Q: What is the target?

A: It is an anti-sigma factor antagonist from Streptomyces. The sequence may cover just one domain.

Q: The starting sequences are these.

Target: MSPSYAHAHTYRTRTCTVVEFHGEVDLDGIVEIGRQLDLATAPAAPAVVIDLSPATFVDCSGLSLLCRARRRVGERGGRLRLVCADRRVLRTLRASGLIDAFAPVPTVGEALGGLGPES

Binder, a nanobody numbered sequentially along its chain: QVQLQESGGGLVQAGGSLRLSCAASGNISNIFLMGWYRQAPGKEREFVAGIVVGDLITYADSVKGRFTISRDNAKNTVYLQMNSLKPEDTAVYYCAVLFPGTTDVTESGLYWGQGTQVTVSS

Predicted complex (target, then binder):
């Protein structure tokens, strides 16, 4: 009932698939988002943008989904970009040594402009 | 409850090597990160190296190419092989675990070991 429950919204652009995280992304809410990410990262050479902007809360269980997606994209020769401006998520990424692995940008526009020949 | 026990610290000359071990007791089957942090006198604790869920290994820029993190899942133990040590590597090294329910590592998210001193001379 509450719009705070976690879910994914996936759409395609000319160049990539965008997976938006919505709601409070925690252990109770990661199953559907994980399914959407697995679908988005399944093709050969996937180009994926994960957009955390619509989420109101993301804990490390949600970040585990990012790590899984990154591994799958890497295995398939694809590219992944992360949209995140949330100070708490960014702090956790820095403190875990993951900031360079995801190179987050604050907006979808920047993520789409940055999906060049390399990640 | 998780308990972490570091070992392997000591005094070594610049250019030398040390291998740190961190044994975990308790349930660590569902962790986000297990790794190493360090704190030099008068400085804040900083990330050194970690194994993140999905077998992603990360390093601080200052140690890339010199330090190697590895894990023995059968023993619930994480190792840090430190080569080409420099005086600026001198610090207390802490093993740490971060769980999936954590939202902010600076507030309450990490479980820490007691630390092991590494001193790199001249």
């Amino acid at each position: 009932m509450s719009p705070s429950y976690a879910h994914a919204h996936t759409y395609r652009t000319r160049t990539c698939t965008v997976v938006e995280f919505h709601g409070e992304v925690d252990l109770d809410g990661i199953v559907e988002i994980g399914r959407q990410l697995d679908l988005a990262t399944a093709p050969a050479a996937p180009a994926v943008v994960i957009d955390l902007s619509p989420a109101t809360f993301v804990d490390c269980s949600g970040l585990s989904l990012l790590c899984r997606a990154r591994r799958r994209v890497g295995e398939r020769g694809g590219r992944l970009r992360l949209v995140c401006a949330d100070r708490r998520v960014l702090r956790t990424l820095r403190a875990s040594g993951l900031i360079d692995a995801f190179a987050p940008v604050p907006t979808v526009g920047e993520a789409l402009g940055g999906l060049g020949p390399e990640s | 409850q998780v308990q972490l026990q570091e070992s392997g610290g000591g005094l070594v000359q610049a250019g030398g090597s040390l291998r740190l071990s961190c044994a975990a007791s308790g349930n660590i089957s569902n962790i986000f990160l297990m790794g190493w942090y360090r704190q030099a006198p008068g400085k804040e604790r900083e990330f050194v190296a970690g194994i993140v869920v999905g077998d992603l290994i990360t390093y601080a820029d200052s140690v890339k190419g010199r330090f190697t993190i590895s894990r023995d899942n059968a023993k619930n133990t994480v190792y840090l092989q430190m080569n080409s040590l420099k005086p600026e590597d001198t610090a207390v090294y802490y093993c740490a675990v971060l769980f999936p329910g954590t939202t902010d590592v600076t507030e309450s998210g990490l479980y820490w070991g007691q630390g092991t001193q590494v001193t790199v001379s001249s």

Where is the site?

A: It centres on the target's helical stretches around Cys60 and Ser96 and their adjoining loops. All structures and outcomes here are computed predictions, with no assay behind them.

Q: Each trial alters the baseline, the best design so far. Does binder swap Leu56Phe help, hurt or do neither?

A: It hurts predicted binding. In CDR2, Leu56 only grazes target Cys67, Arg70 and Leu98. Phenylalanine rests against them, and binder Gly54 gains a backbone hydrogen bond to target Arg71. These fuller contacts do not explain the decline. The baseline stays.

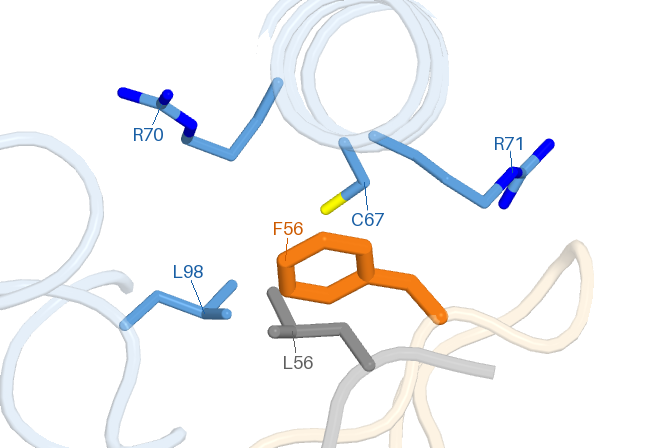
Leu56Phe is shown with the old side chain gray, the new one orange, and target Cys67, Arg70, Arg71 and Leu98 blue. The close-ups each come from a single predicted structure, whose polar contacts are dashed; some don't hold up in repeat predictions, and the text doesn't count them.

Q: Is the Thr58Ile variant predicted to bind worse than the baseline?

A: Yes, far worse, so it is dropped. In CDR2, Thr58 hydrogen-bonds to the target's Ser96 backbone and lies against Gly97. With isoleucine, no reliable complex emerges. Both side chains are branched, but isoleucine cannot donate a hydrogen bond, which probably matters beside exposed backbone.

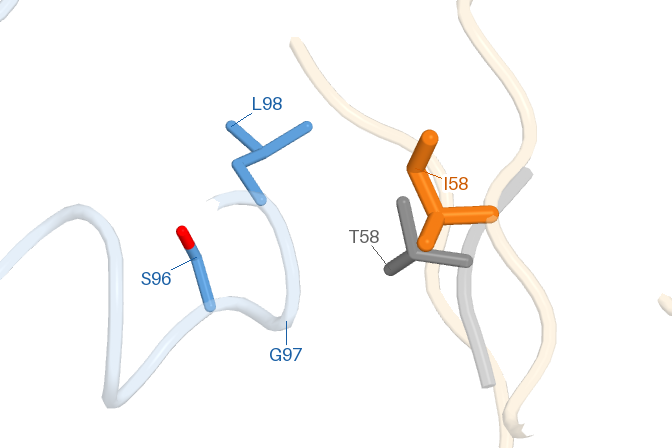
Thr58Ile is shown with target Ser96, Gly97 and Leu98.

Q: Could you check whether Thr102Tyr gives the target a stronger predicted partner?

A: It gives a weaker one and is not kept. The backbone of Thr102, in CDR3, hydrogen-bonds to that of target Cys60, whereas tyrosine makes no lasting contact. Its bulky ring may shift the loop out of alignment.

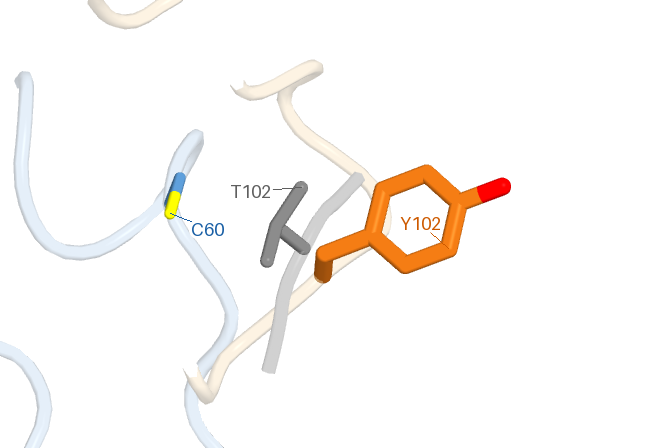
Thr102Tyr is shown with target Cys60.

Q: Would ordering Leu98Ile give me a better binder?

A: Yes, by prediction, and it becomes the baseline. The binder's Leu98, in CDR3, sits against target Cys60, which isoleucine only brushes. Elsewhere, binder Lys64 gains a salt bridge to target Asp100. The benefit may be indirect, with branching nearer the backbone changing how the nanobody settles.

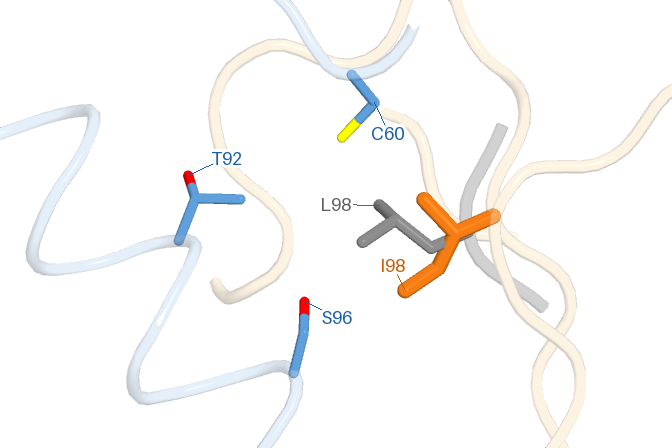
Leu98Ile is shown with target Cys60, Thr92 and Ser96.

Q: Does Leu56Phe favour or disfavour binding on this baseline?

A: It favours predicted binding and is carried forward. Leu56 here contacts target Arg70 and Leu98, and the broader ring adds Cys67. Binder Val52 also reaches Cys67, Asp104 meets target Arg88, and Val105 gains a backbone hydrogen bond to target Thr92. Binder Val53 leaves target Ser64, and the Lys64 salt bridge goes. The same swap hurts with leucine at binder position 98, so its value apparently depends on how CDR3 is seated.

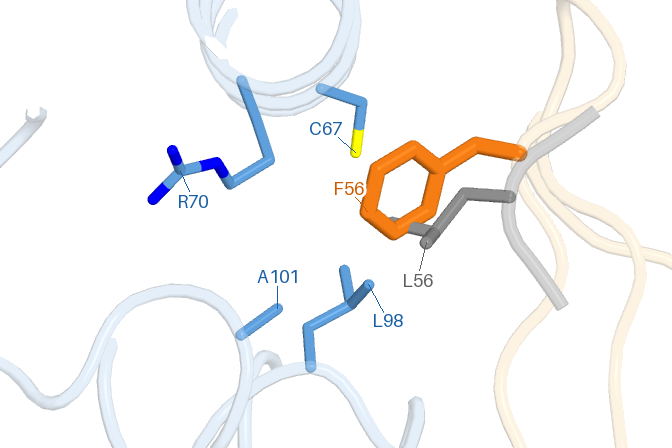
Leu56Phe is shown with target Cys67, Arg70, Leu98 and Ala101.

Q: How do you rate Phe32Leu?

A: It hurts predicted binding badly and is discarded. In CDR1, Phe32 spans target Cys60, Leu63, Ser64 and Leu98, while leucine reaches only Cys60. Binder Thr58 gains a hydrogen bond to the target's Gly97 backbone, but binder Pro100 loses its backbone bonds to target Cys60 and Ser61. The ring seems both to fill a largely hydrophobic patch and to support CDR3.

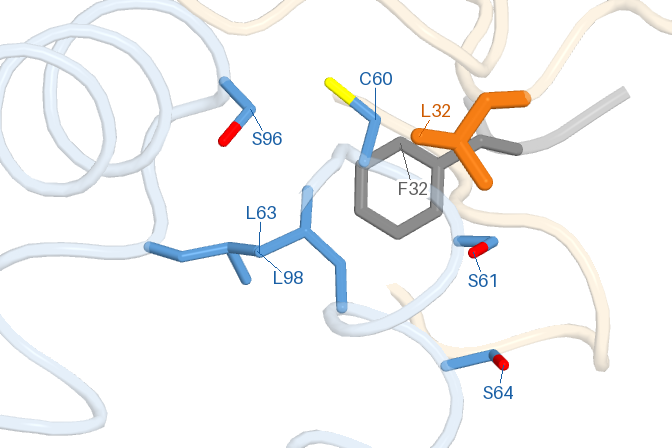
Phe32Leu is shown with target Cys60, Leu63, Ser64 and Leu98.

Q: Is Glu107Ala worse at binding than the baseline?

A: Yes, it is predicted to be worse, so glutamate stays. Neither residue at this CDR3 position holds a steady contact with the target, leaving the result unexplained. Loop shape or longer-range attraction to target arginines could be involved.

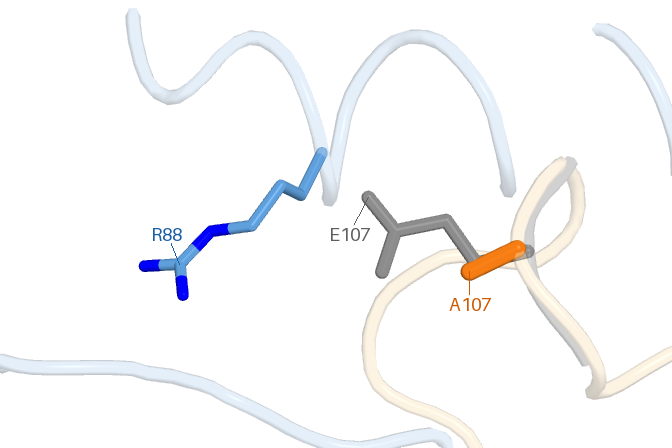
Glu107Ala is shown with target Arg88.

Q: Does Gly54Ser make a stronger partner?

A: No, the modelled partner is about equivalent, and the baseline stands. Glycine and serine both hydrogen-bond to target Arg71 through their CDR2 backbone, so the small added side chain seems to contribute little.

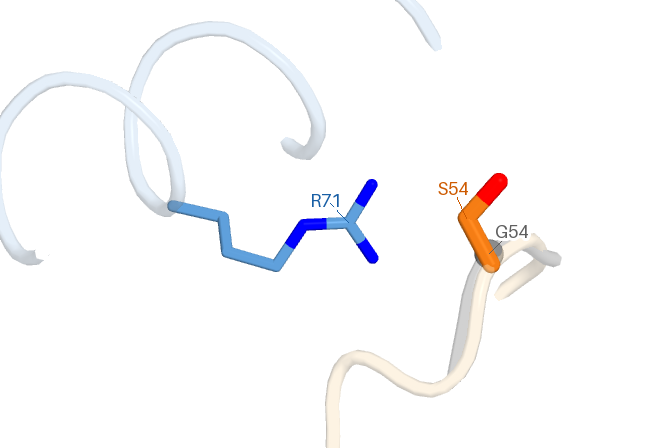
Gly54Ser is shown with target Arg71.

Q: Would Phe32Ile be a better binder to order?

A: No, it is predicted to be much worse and is set aside. Of the ring's target partners, isoleucine retains only Leu63, and binder Pro100 again lets go of target Cys60 and Ser61. New contacts from binder Thr58, Ile98 and Gly101, to target Gly97, Cys60 and Asp59 respectively, do not compensate. Hydrophobicity without the ring's breadth appears insufficient.

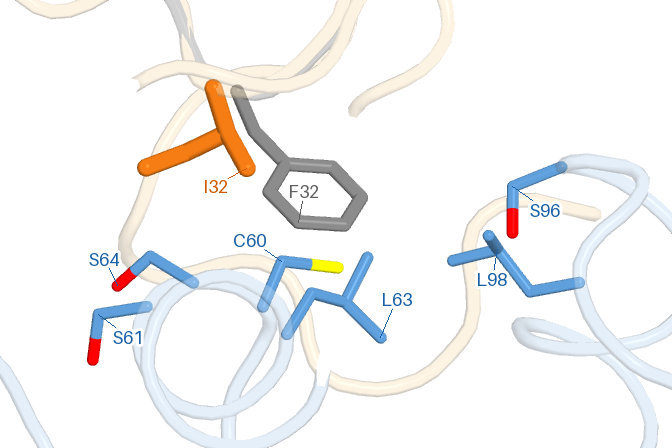
Phe32Ile is shown with target Cys60, Leu63, Ser64 and Leu98.

Q: Does Phe32Lys favour or disfavour binding?

A: It strongly disfavours predicted binding, so Phe32 remains. The ring's fit against target Cys60, Leu63, Ser64 and Leu98 gives way to no dependable placement of the binder. Lysine lacks that flat surface and would probably bury a charge among uncharged residues.

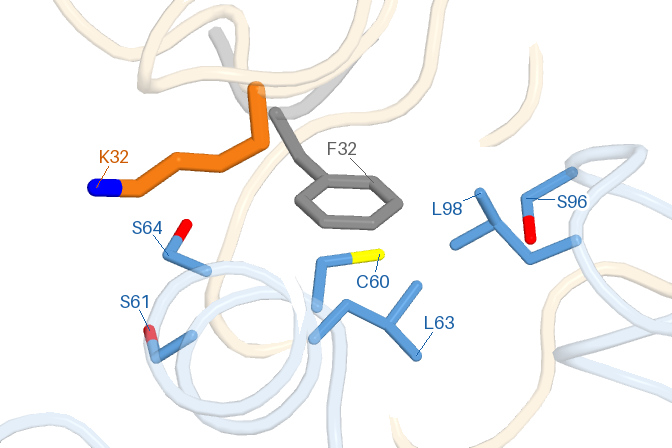
Phe32Lys is shown with target Cys60, Leu63, Ser64 and Leu98.

Q: Does Asp104Tyr help, hurt or do neither?

A: It hurts greatly in the predictions and is not kept. In CDR3, Asp104 touches target Arg88 and forms a salt bridge with Arg91. Tyrosine keeps only the Arg88 contact. Binder Thr102 also stops nestling against target Cys60, and binder Val105 loses its bond to target Thr92. The negative charge likely pins the loop to this positive patch.

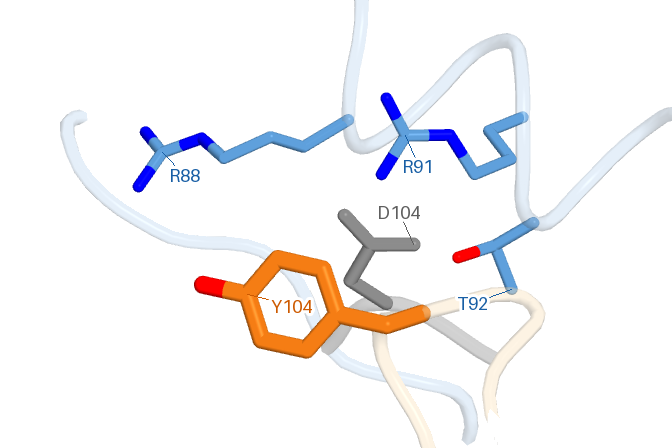
Asp104Tyr is shown with target Arg88, Arg91 and Thr92.

Q: Is the Ile98Met variant worse than the baseline?

A: Yes, its predicted binding is far worse, so isoleucine stays. Binder Ile98 skims target Cys60 and Ser96, while methionine leans on Ser96. Binder Thr58 gains the bond to target Gly97, but binder Pro100 loses its hold on target Cys60 and Ser61. A longer, flexible side chain may position CDR3 less well than a compact, branched one.

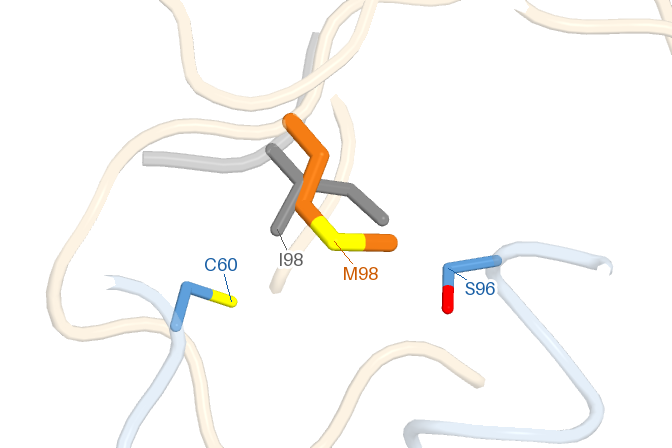
Ile98Met is shown with target Cys60 and Ser96.

Q: Can you check whether Leu33Lys makes a stronger partner?

A: It makes a much weaker predicted partner and is dropped. Leu33, in CDR1, lies against target Ser96, and with lysine the complex cannot be modelled convincingly. A charge is probably costly in this uncharged part of the interface.

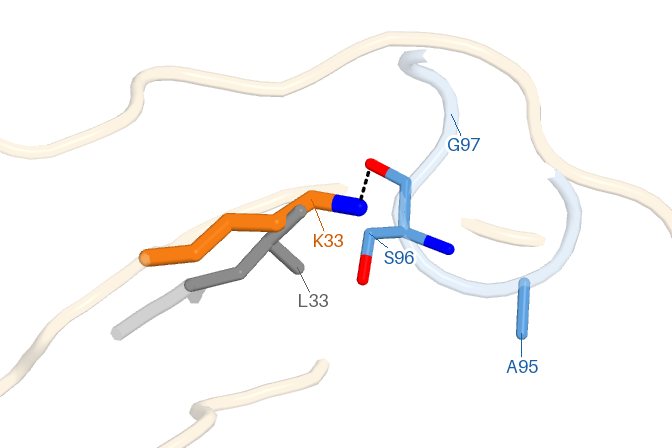
Leu33Lys is shown with target Ala95, Ser96 and Gly97.

Q: Would ordering Pro100Leu get me a better binder?

A: Yes, a better predicted binder, which becomes the baseline. Like proline, leucine at this CDR3 position makes backbone hydrogen bonds with target Cys60 and Ser61 and rests on Ser61. Binder Thr102 no longer nestles against Cys60, and binder Thr58 gains the bond to target Gly97. That bond also appears in weaker variants, so it hardly explains the gain. Releasing proline's backbone constraint may let the loop settle better.

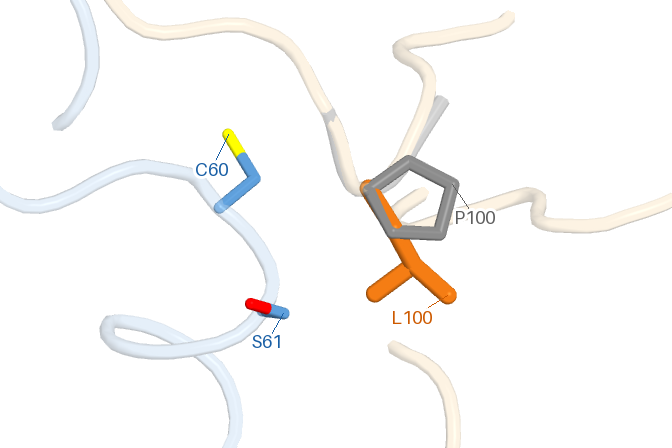
Pro100Leu is shown with target Cys60 and Ser61.

Q: Does Thr106Arg favour or disfavour binding?

A: It does neither appreciably in the predictions, and the baseline holds. Both residues at this CDR3 position touch target Arg91. Arginine brings like charges close together, but its flexible side chain may let solvent soften the repulsion.

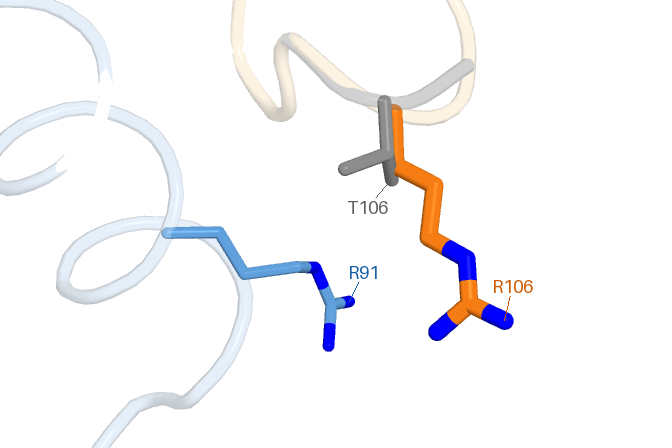
Thr106Arg is shown with target Arg91.

Q: How does Val52Tyr rate?

A: It is about neutral for predicted binding and is not adopted. In CDR2, Val52 contacts target Cys67. Tyrosine adds target Leu98 and a hydrogen bond to the Ser96 backbone, while binder Phe32 reaches Cys67. However, binder Thr58 leaves target Leu98, and binder Thr103 trades contact with target Asp59 for a backbone bond to Thr92. Gains and losses seem to cancel.

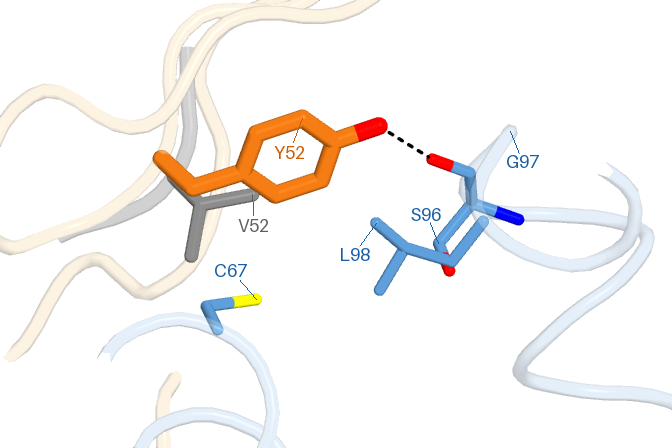
Val52Tyr is shown with target Cys67, Ser96 and Leu98.

Q: Is Thr58Arg worse at binding than the baseline?

A: No, it is predicted to be roughly equivalent, and threonine stays. Thr58 now hydrogen-bonds to the target's Gly97 backbone and touches Leu98. Arginine preserves both and also lies against Gly97. Given the isoleucine result, albeit on an earlier baseline, hydrogen bonding seems to matter more here than size.

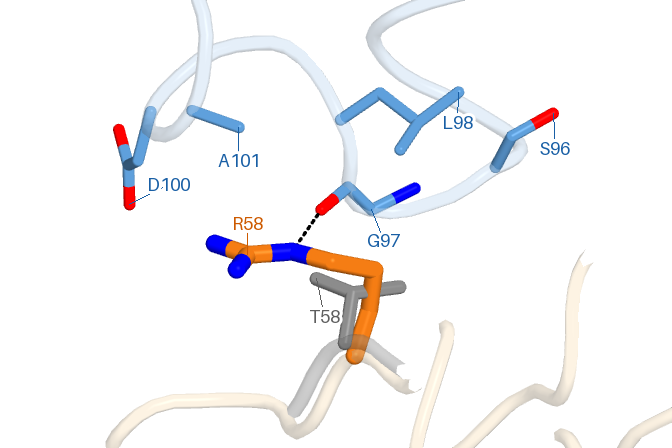
Thr58Arg is shown with target Gly97, Leu98 and Asp100.

Q: Does Asn30Tyr give the target a stronger partner?

A: No, the predicted partner is comparable, so the baseline is unchanged. In CDR1, Asn30 just grazes target Leu27, and tyrosine meets it more fully. Binder Thr102 regains its close fit with target Cys60, while binder Tyr37 loses its own with target Ala95. Extra contact at this apparent edge brings no clear benefit.

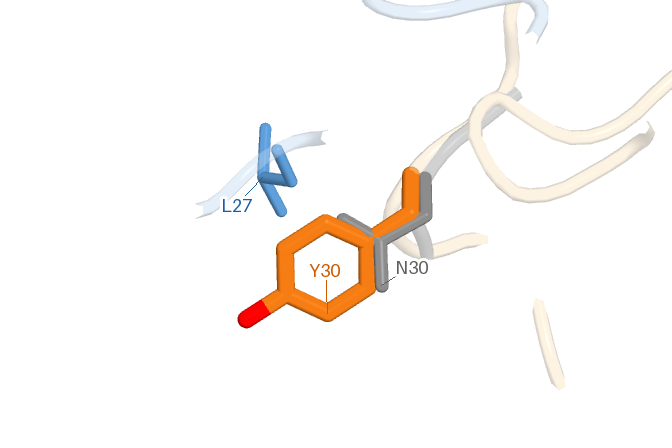
Asn30Tyr is shown with target Leu27.

Q: Which design is best overall?

A: Leu56Phe/Leu98Ile/Pro100Leu has a confidently modelled interface and is predicted to bind far better than the start.

Its sequence is: QVQLQESGGGLVQAGGSLRLSCAASGNISNIFLMGWYRQAPGKEREFVAGIVVGDFITYADSVKGRFTISRDNAKNTVYLQMNSLKPEDTAVYYCAVIFLGTTDVTESGLYWGQGTQVTVSS

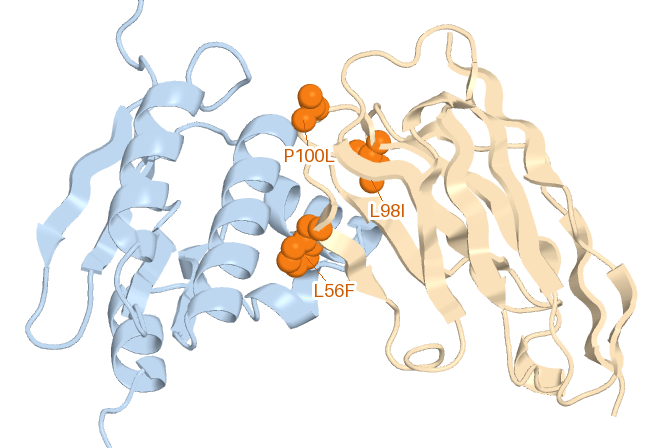
The final complex has the target pale blue, the binder pale orange, and the side chains that differ from the start as orange spheres.

Q: What does this target want from a binder?

A: The predictions favour a hydrophobic centre with polar anchors. Binder Phe32 covers target Cys60, Leu63, Ser64 and Leu98, with binder Leu33 against target Ser96. Binder framework residues Tyr37 and Phe47 meet target Ala95 to Gly97, though neither is varied here. Phenylalanine suits binder position 56, against target Cys67 and Arg70, when isoleucine occupies binder position 98.

Binder position 58 appears to need a hydrogen-bond donor, either threonine or arginine. In CDR3, the predictions favour Leu100 and Thr102 pairing with the target's backbone around Cys60, an acidic Asp104 facing target Arg91, and retaining Glu107.

On the binder, they argue against smaller aliphatic residues at 32, lysine at 32 or 33, isoleucine at 58, methionine at 98, and tyrosine at 102 or 104. Positions 30, 52, 54 and 106 tolerate the swaps tried, but added contact alone is a poor guide to predicted binding.